The target was a bacterial GAF domain-containing protein.

Target sequence: MRALIKISQSVSSSLSLKEVLQMIVENAVRTLGLKAASIRLLDEDRKTLQVKAAYGLSKAYLEKGPVVLEKSTIDRECLRCAIVSVKDIRKDKRLQYREKLIKEGIASLISLPLTVRGAAIGVIRVYTSVPYSFTDSEIDFLSALACQGAIAIENARLFEHIESEYKELAKDVWKWYDWGTHFPKI

Starting minibinder sequence: SLAATIKALMKINKLIVQLLMDIGAGVPPAINQRQLDDIDRQVNAVDAYYKQYVKDNPDLHKYKKLIKDLKDYIKDNKKAVKMFAKLIAQQ

Predicted structure:
Amino acid sequence: MRALIKISQSVSSSLSLKEVLQMIVENAVRTLGLKAASIRLLDEDRKTLQVKAAYGLSKAYLEKGPVVLEKSTIDRECLRCAIVSVKDIRKDKRLQYREKLIKEGIASLISLPLTVRGAAIGVIRVYTSVPYSFTDSEIDFLSALACQGAIAIENARLFEHIESEYKELAKDVWKWYDWGTHFPKI
Amino acid sequence: SLAATIKALMKINKLIVQLLMDIGAGVPPAINQRQLDDIDRQVNAVDAYYKQYVKDNPDLHKYKKLIKDLKDYIKDNKKAVKMFAKLIAQQ
């Protein structure tokens, strides 16, 4: 059953960027057995991080809105291409919504950059319900998911570039990619 | 052609997405490694084709940014293959 579902999805899949990012956050949570995960991307003005995918986070938590980078040292550190770990959110003043995190039942988190050619374009964050130290193996897995997220975003941006500037080239590409599917907007 | 390069990279991207889902779902490492080896062969073939195509067609300068972006995208896929090889070895 699972193999048939995967084969069907592979054959039918021209996955939108949103669907790929959603699969990544779900995979992070389910594989590591942790509380939640999210992906946020920099907006065009590079001042805020917008949620693009989340799993295991309540609607009330997500409704607090985008992260304002001026107010978040952790996200600014991560966007300088660093993995940032917070072992106890109650002791860490860098978090923008600390009290909201506590209400959500979050005890610790780790943030990894989504990096394209040495520049961070977003953040994947994984949340725990107890204090937690991520192993090197777990960080390697999360880094692979972050890498795939960055590749998916790069792919979406490449297709937008093709469509906007090189339309003759793009018509052959769309015939190959999928019937009825087009690049997701970021 | 540039179109052929882009089409091949789109196929590779779909294969990579499927591989990550299979790793997360606990597909046996031997199966995942065979899929990764196939992805690696395709990335290397696209890289070789693309390098020769650009060399043979120096008047492609009107697509200068696309040519650079495709080169960088192929390089990023090569890095990803190495990372996924480590991940599979850790299964």
């Amino acid at each position: 059953m699972r193999a048939l579902i995967k084969i069907s999805q592979s054959v039918s899949s021209s996955l939108s960027l949103k669907e790929v990012l959603q699969m990544i956050v779900e995979n992070a949570v389910r594989t590591l057995g942790l509380k939640a995960a999210s992906i946020r991307l920099l907006d065009e003005d590079r001042k805020t991080l917008q949620v693009k995918a989340a799993y295991g986070l309540s609607k009330a938590y997500l409704e607090k809105g985008p992260v304002v980078l001026e107010k978040s040292t952790i996200d600014r550190e991560c966007l300088r291409c660093a993995i940032v770990s917070v072992k106890d959110i109650r002791k860490d003043k860098r978090l923008q919504y600390r009290e909201k995190l506590i209400k959500e039942g979050i005890a610790s988190l780790i943030s990894l950059p989504l990096t394209v050619r040495g520049a961070a374009i977003g953040v994947i964050r994984v949340y725990t319900s107890v204090p937690y130290s991520f192993t090197d193996s777990e960080i390697d897995f999360l880094s692979a998911l972050a890498c795939q997220g960055a590749i998916a975003i790069e792919n979406a941006r490449l297709f937008e570039h093709i469509e906007s500037e090189y339309k003759e080239l793009a018509k052959d590409v769309w015939k190959w990619y999928d019937w009825g599917t087009h690049f997701p907007k970021i | 052609s540039l179109a052929a390069t882009i089409k091949a990279l789109m196929k590779i991207n779909k294969l990579i997405v499927q591989l990550l889902m299979d790793i997360g779902a606990g597909v046996p490492p031997a199966i995942n490694q065979r899929q990764l080896d196939d992805i690696d062969r395709q990335v290397n073939a696209v890289d070789a084709y693309y390098k020769q195509y650009v060399k043979d067609n120096p008047d492609l300068h009107k697509y200068k940014k696309l040519i650079k972006d495709l080169k960088d995208y192929i390089k990023d896929n090569k890095k990803a293959v190495k990372m996924f090889a480590k991940l599979i070895a850790q299964q």

All structures and binding effects described here were computed, and would need confirming by experiment.

Trial 1 made the substitution K14M, and predicted binding was far worse than that of the incumbent, the best design so far, which here was the starting one. K14, in the binder's first helix, had no consistent contact with the target. With methionine there, the binder could not be placed reliably at all. The contacts did not explain so large a loss, although removing the charge may have mattered.

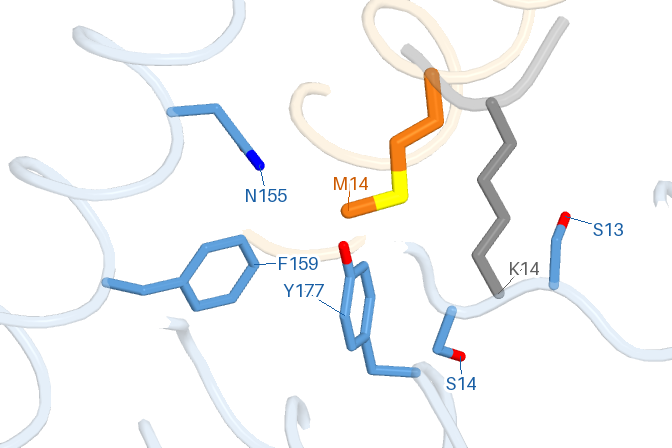
K14M laid onto the earlier design's pose near target S13, S14, N155, F159 and Y177, with the old side chain gray, the new one orange and target residues blue. Here and below, any dashes link polar atoms that lie close in one sampled model; the discussion ignores those that don't recur across predictions.

In trial 2, M10I appeared in the model to leave the binder worse at binding the target. M10, also in the first helix, had rested against the hydrophobic target residues F159, V173 and F183. The isoleucine variant gave no dependable arrangement of the complex. Isoleucine is hydrophobic too, but it is shorter and branches next to the backbone, so it may have lacked the reach and flexibility this position needed.

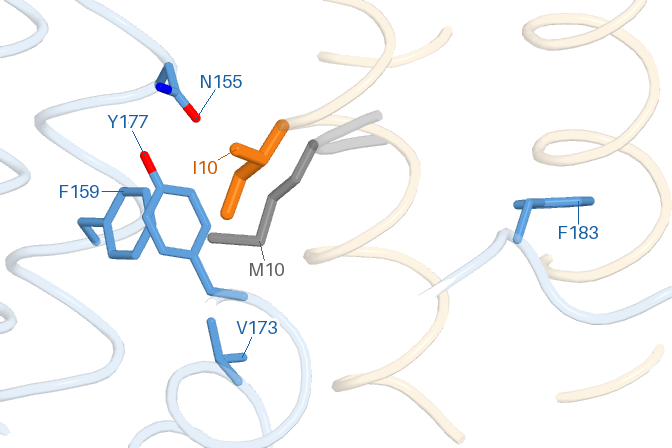
M10I with target N155, F159, V173, Y177 and F183.

As a result of K14Q in trial 3, predicted affinity held about steady. Where lysine had found no lasting partner, glutamine grazed target S12 and L15. A neutral, polar side chain could apparently stand in for lysine, so lost charge alone was unlikely to account for the methionine result. The incumbent kept K14.

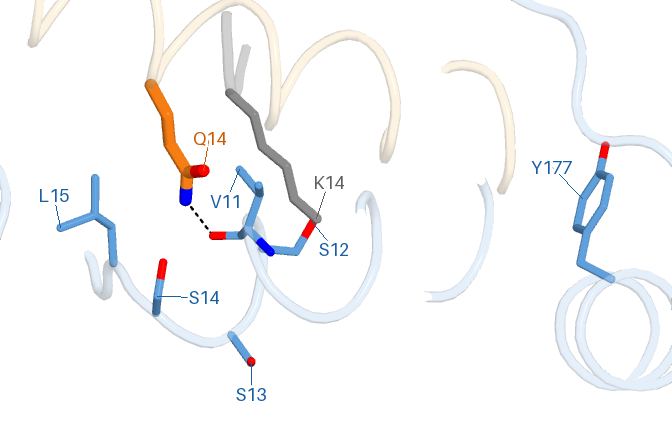
K14Q with target V11, S12, S13, S14, L15 and Y177.

In trial 4, K14L left the binder's modelled hold on the target looser than the incumbent's. Leucine did settle against target L4 and I5, contacts that lysine had lacked, but new contacts need not make a better complex. With both hydrophobic replacements faring poorly and glutamine tolerated, position 14 seemed to prefer a polar side chain.

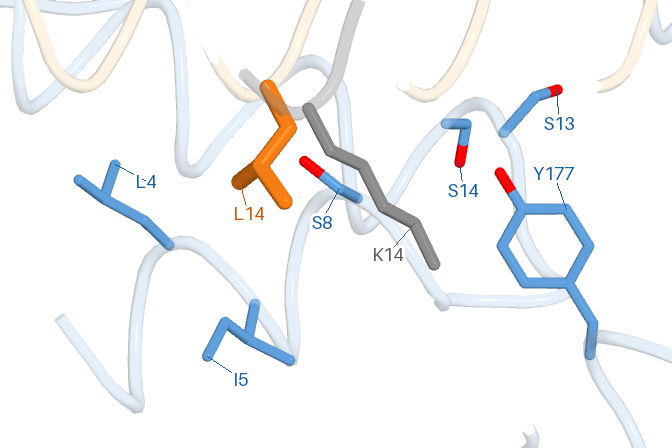
K14L with target L4, I5, S8, S13, S14 and Y177.

For trial 5, the calculations indicated that A80R strongly disfavored complex formation. A80, in the binder's fourth helix, had only brushed target C147 and I151, and with arginine no trustworthy placement emerged. Probably the alanine faced a nonpolar surface with little room to spare, where a long, charged side chain would be both crowded and cut off from water.

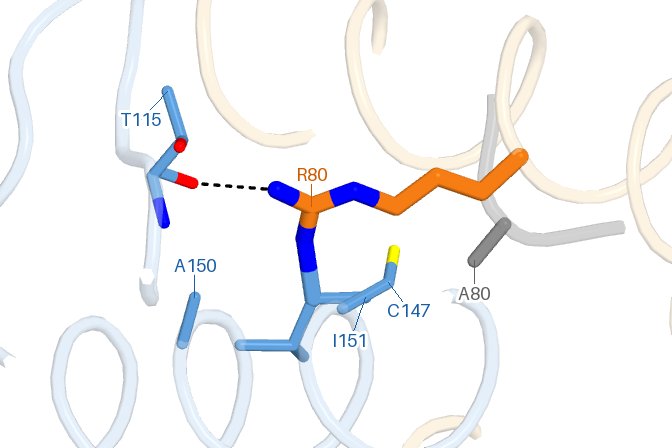
A80R with target T115, C147, A150 and I151.

According to the prediction in trial 6, M10R made the binder far better at holding the target. Methionine had touched target F159, V173 and F183. Arginine kept F159, gave up the other two, and lay against target N155, forming a hydrogen bond with it. The binder also shifted on the target, and its K65 and D69 lost their contacts with target H161.

Like methionine and unlike isoleucine, arginine has a long, flexible stem, and it adds a tip that donates hydrogen bonds. That combination plausibly suited an aromatic ring beside an amide, though the shift may have supplied part of the gain. The M10R design became the incumbent.

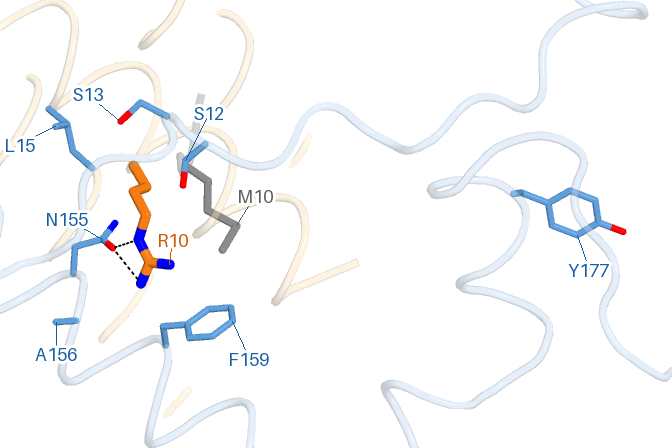
M10R with target S12, S13, L15, N155, A156, F159 and Y177.

In trial 7, computed binding after L9Y was better than that of the incumbent. This first-helix position made only glancing contact with target N155, whether it held leucine or tyrosine. Elsewhere, binder D76 no longer sat close to target E154. Separating two negative charges may have helped, but the tyrosine's own contacts did not explain the improvement. L9Y was carried forward alongside M10R.

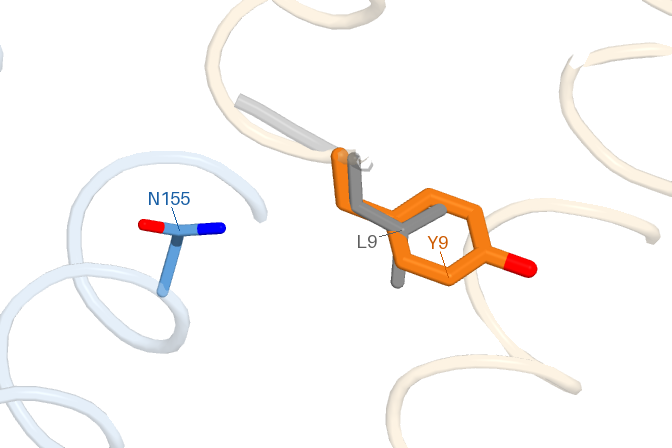
L9Y with target N155.

In the model for trial 8, M83I appeared to leave the binder no better or worse at binding. M83, in the fourth helix, had nestled against target A144 and C147, which the shorter isoleucine only just reached. Binder D76 also came back near target E154. The position evidently tolerated a looser hydrophobic fit, and the unchanged outcome cautioned against giving that charge pair much weight. M83 stayed.

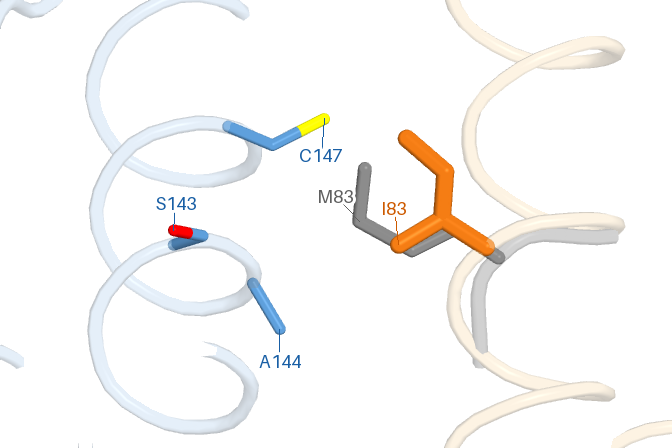
M83I with target S143, A144 and C147.

With Y63S in trial 9, affinity was predicted to remain about the same. Y63, in a binder loop, had lightly touched target L169, whereas serine formed a hydrogen bond to target E165. Binder D69 gained a salt bridge to target R157 but also approached the like-charged E154 of the target. These changes may have offset one another, or simply counted for little. The substitution was not kept.

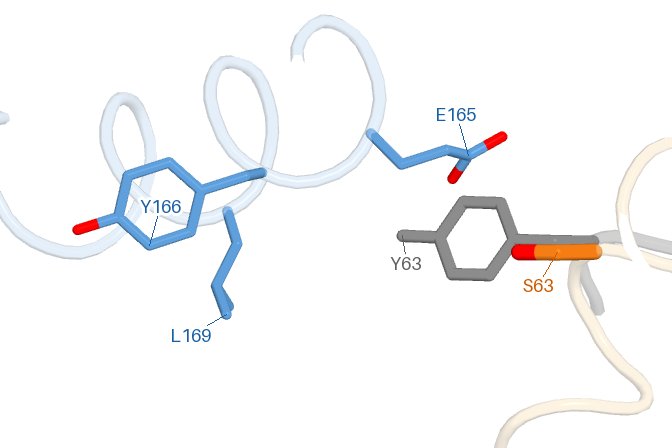
Y63S with target E165, Y166 and L169.

In trial 10, D72P left the predicted hold on the target much looser. D72, in the fourth helix, had lain against target R117 and formed a salt bridge with it. Proline kept the contact but could not pair with the charge. Binder L2 also lost target I162, while binder M83 and F84 gained target S143 and Q148, respectively. Proline lacks the backbone amide hydrogen that a helix relies on, so helix distortion and the missing salt bridge were both plausible causes, and this trial could not separate them.

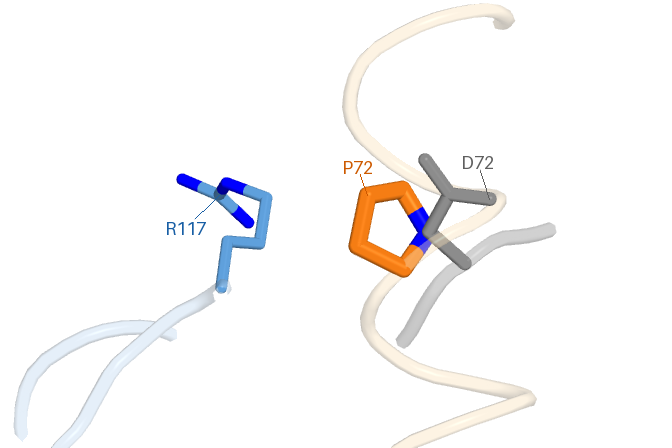
D72P with target R117.

The calculations for trial 11 indicated that L60I heavily disfavored complex formation. Neither side chain at this third-helix position made sustained contact with the target, yet the binder moved. Its I6 lost a backbone hydrogen bond to target N155, its K7 left target F159, and its V17 left target M23, while its L87 gained target A144. The effect was presumably indirect: moving the side chain's branch point may have disturbed the packing that positioned the binding helices.

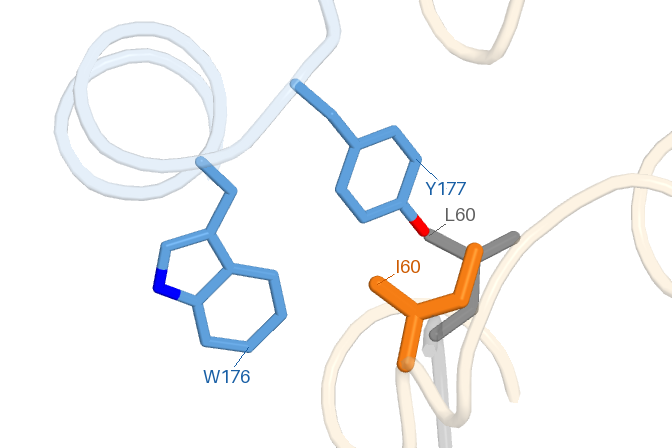
L60I, with the old binder laid onto the new pose, and target W176 and Y177.

According to the prediction in trial 12, L20W made the binder much worse at holding the target. L20, in the first helix, had by now come to fit against target A144 and L145. The tryptophan variant could not be positioned with any certainty. This hydrophobic patch seemed to accommodate leucine but probably had no space for a rigid double ring.

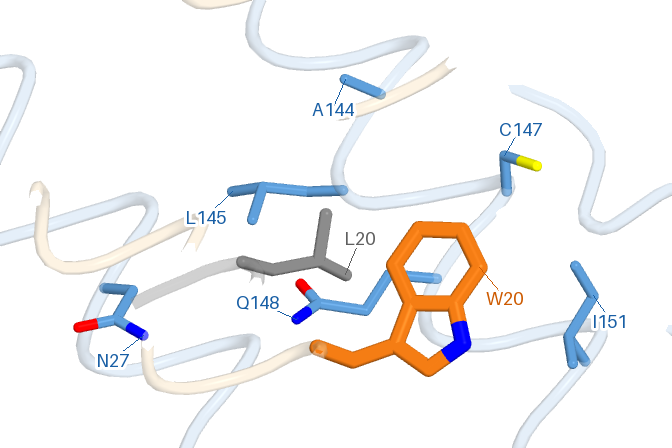
L20W with target N27, A144, L145, C147, Q148 and I151.

In trial 13, predicted binding after I16P was worse than the incumbent's. Proline touched target Q148 just as isoleucine had, but the binder shifted. Its L2 lost target I162, and its I6 lost both target L158 and the backbone hydrogen bond to target N155. Binder L70 and N77 gained target L158 and I151, respectively, and binder D76 drew near target E154. Since the local contact survived, a likely explanation was that proline strained the first helix and loosened its N-terminal contacts.

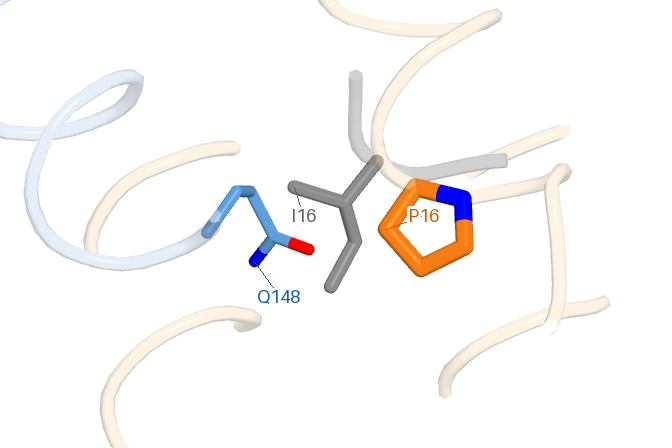
I16P with target Q148.

In trial 14, I16S appeared in the model to leave the binder better at binding the target. Serine also stayed against target Q148, and the gains came at neighboring positions. Binder N13 formed a hydrogen bond to the backbone of target Q148 and met target I151, while binder V17 gained a backbone hydrogen bond with target N27. Binder F84 lost target A144. A small polar residue may have let the helix seat more closely without the backbone strain of proline. I16S joined M10R and L9Y in the incumbent.

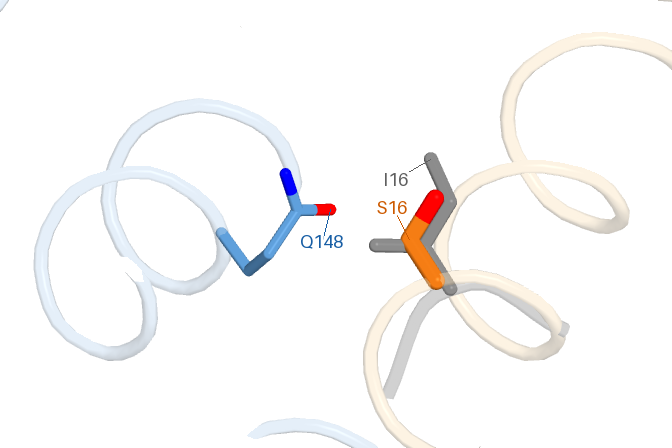
I16S with target Q148.

Following F84L in trial 15, computed affinity was essentially unchanged. The ring of F84, in the fourth helix, had leaned on target Q148, and the smaller leucine merely skimmed it. That aromatic contact therefore seemed to contribute little that leucine could not supply. The incumbent retained F84.

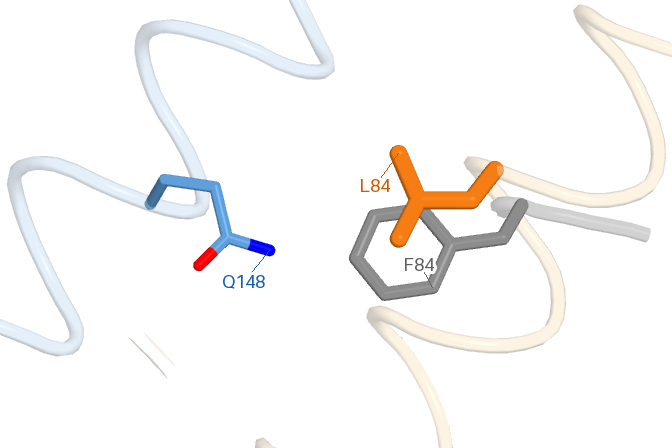
F84L with target Q148.

In trial 16, L70I left the modelled hold on the target about as it was. Both side chains at this fourth-helix position rested on target L158. The same exchange had been costly at position 60, but here either shape apparently served the hydrophobic contact. L70 was retained.

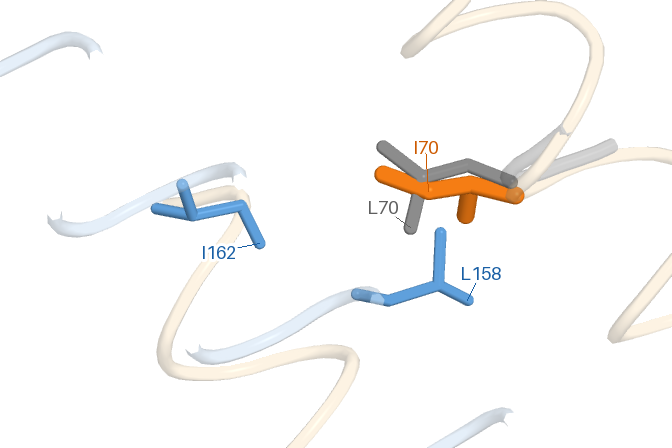
L70I with target L158 and I162.

The best design overall was the one from trial 14, carrying L9Y, M10R and I16S. It was predicted to bind far better than the starting design, and its interface was modelled with confidence.

Final sequence: SLAATIKAYRKINKLSVQLLMDIGAGVPPAINQRQLDDIDRQVNAVDAYYKQYVKDNPDLHKYKKLIKDLKDYIKDNKKAVKMFAKLIAQQ

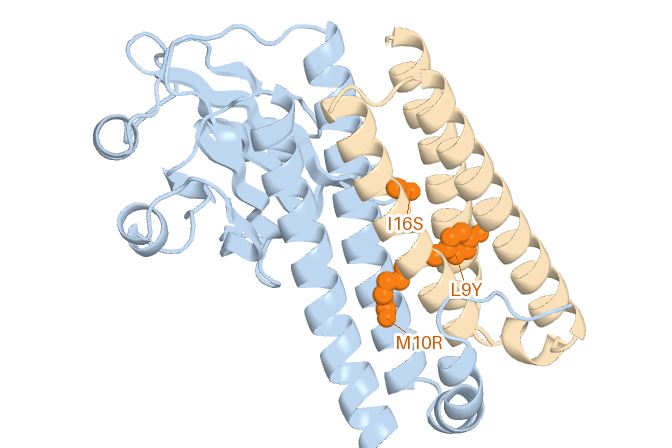
The whole final complex, with the target pale blue, the binder pale orange and the side chains that differ from the start shown as orange spheres.

The predictions favored a binder that covered the target's hydrophobic helical surface with its first and fourth helices. Binder L2, I6, L66 and L70 lay over the patch formed by target L158, F159 and I162. Binder V17 met target M23 and I24, while binder L20, M83 and L87 covered the area around target F141, A144, L145 and C147. Where they were tested, these contacts suited nonpolar side chains of moderate size, with some latitude at 70 and 83, as also at neighboring 84.

Among those contacts, the models favored well-placed polar groups. Target N155 formed hydrogen bonds with binder R10, Y73 and I6, and target Q148 with binder N13. Arginine at 10 gave the largest predicted gain, with further help from a small serine at 16 and, for less clear reasons, tyrosine at 9. Charges complemented the target too: binder D69 paired with target R117 and R157, binder K86 with target D140, and binder K14 with target E19.

The predictions argued against bulky replacements at 20 and 80, proline at 16 and 72, and isoleucine at 10. They also disfavored hydrophobic residues at 14, though these were tested only before the binder shifted. Finally, they favored keeping leucine at 60, which mattered even without a steady contact of its own with the target.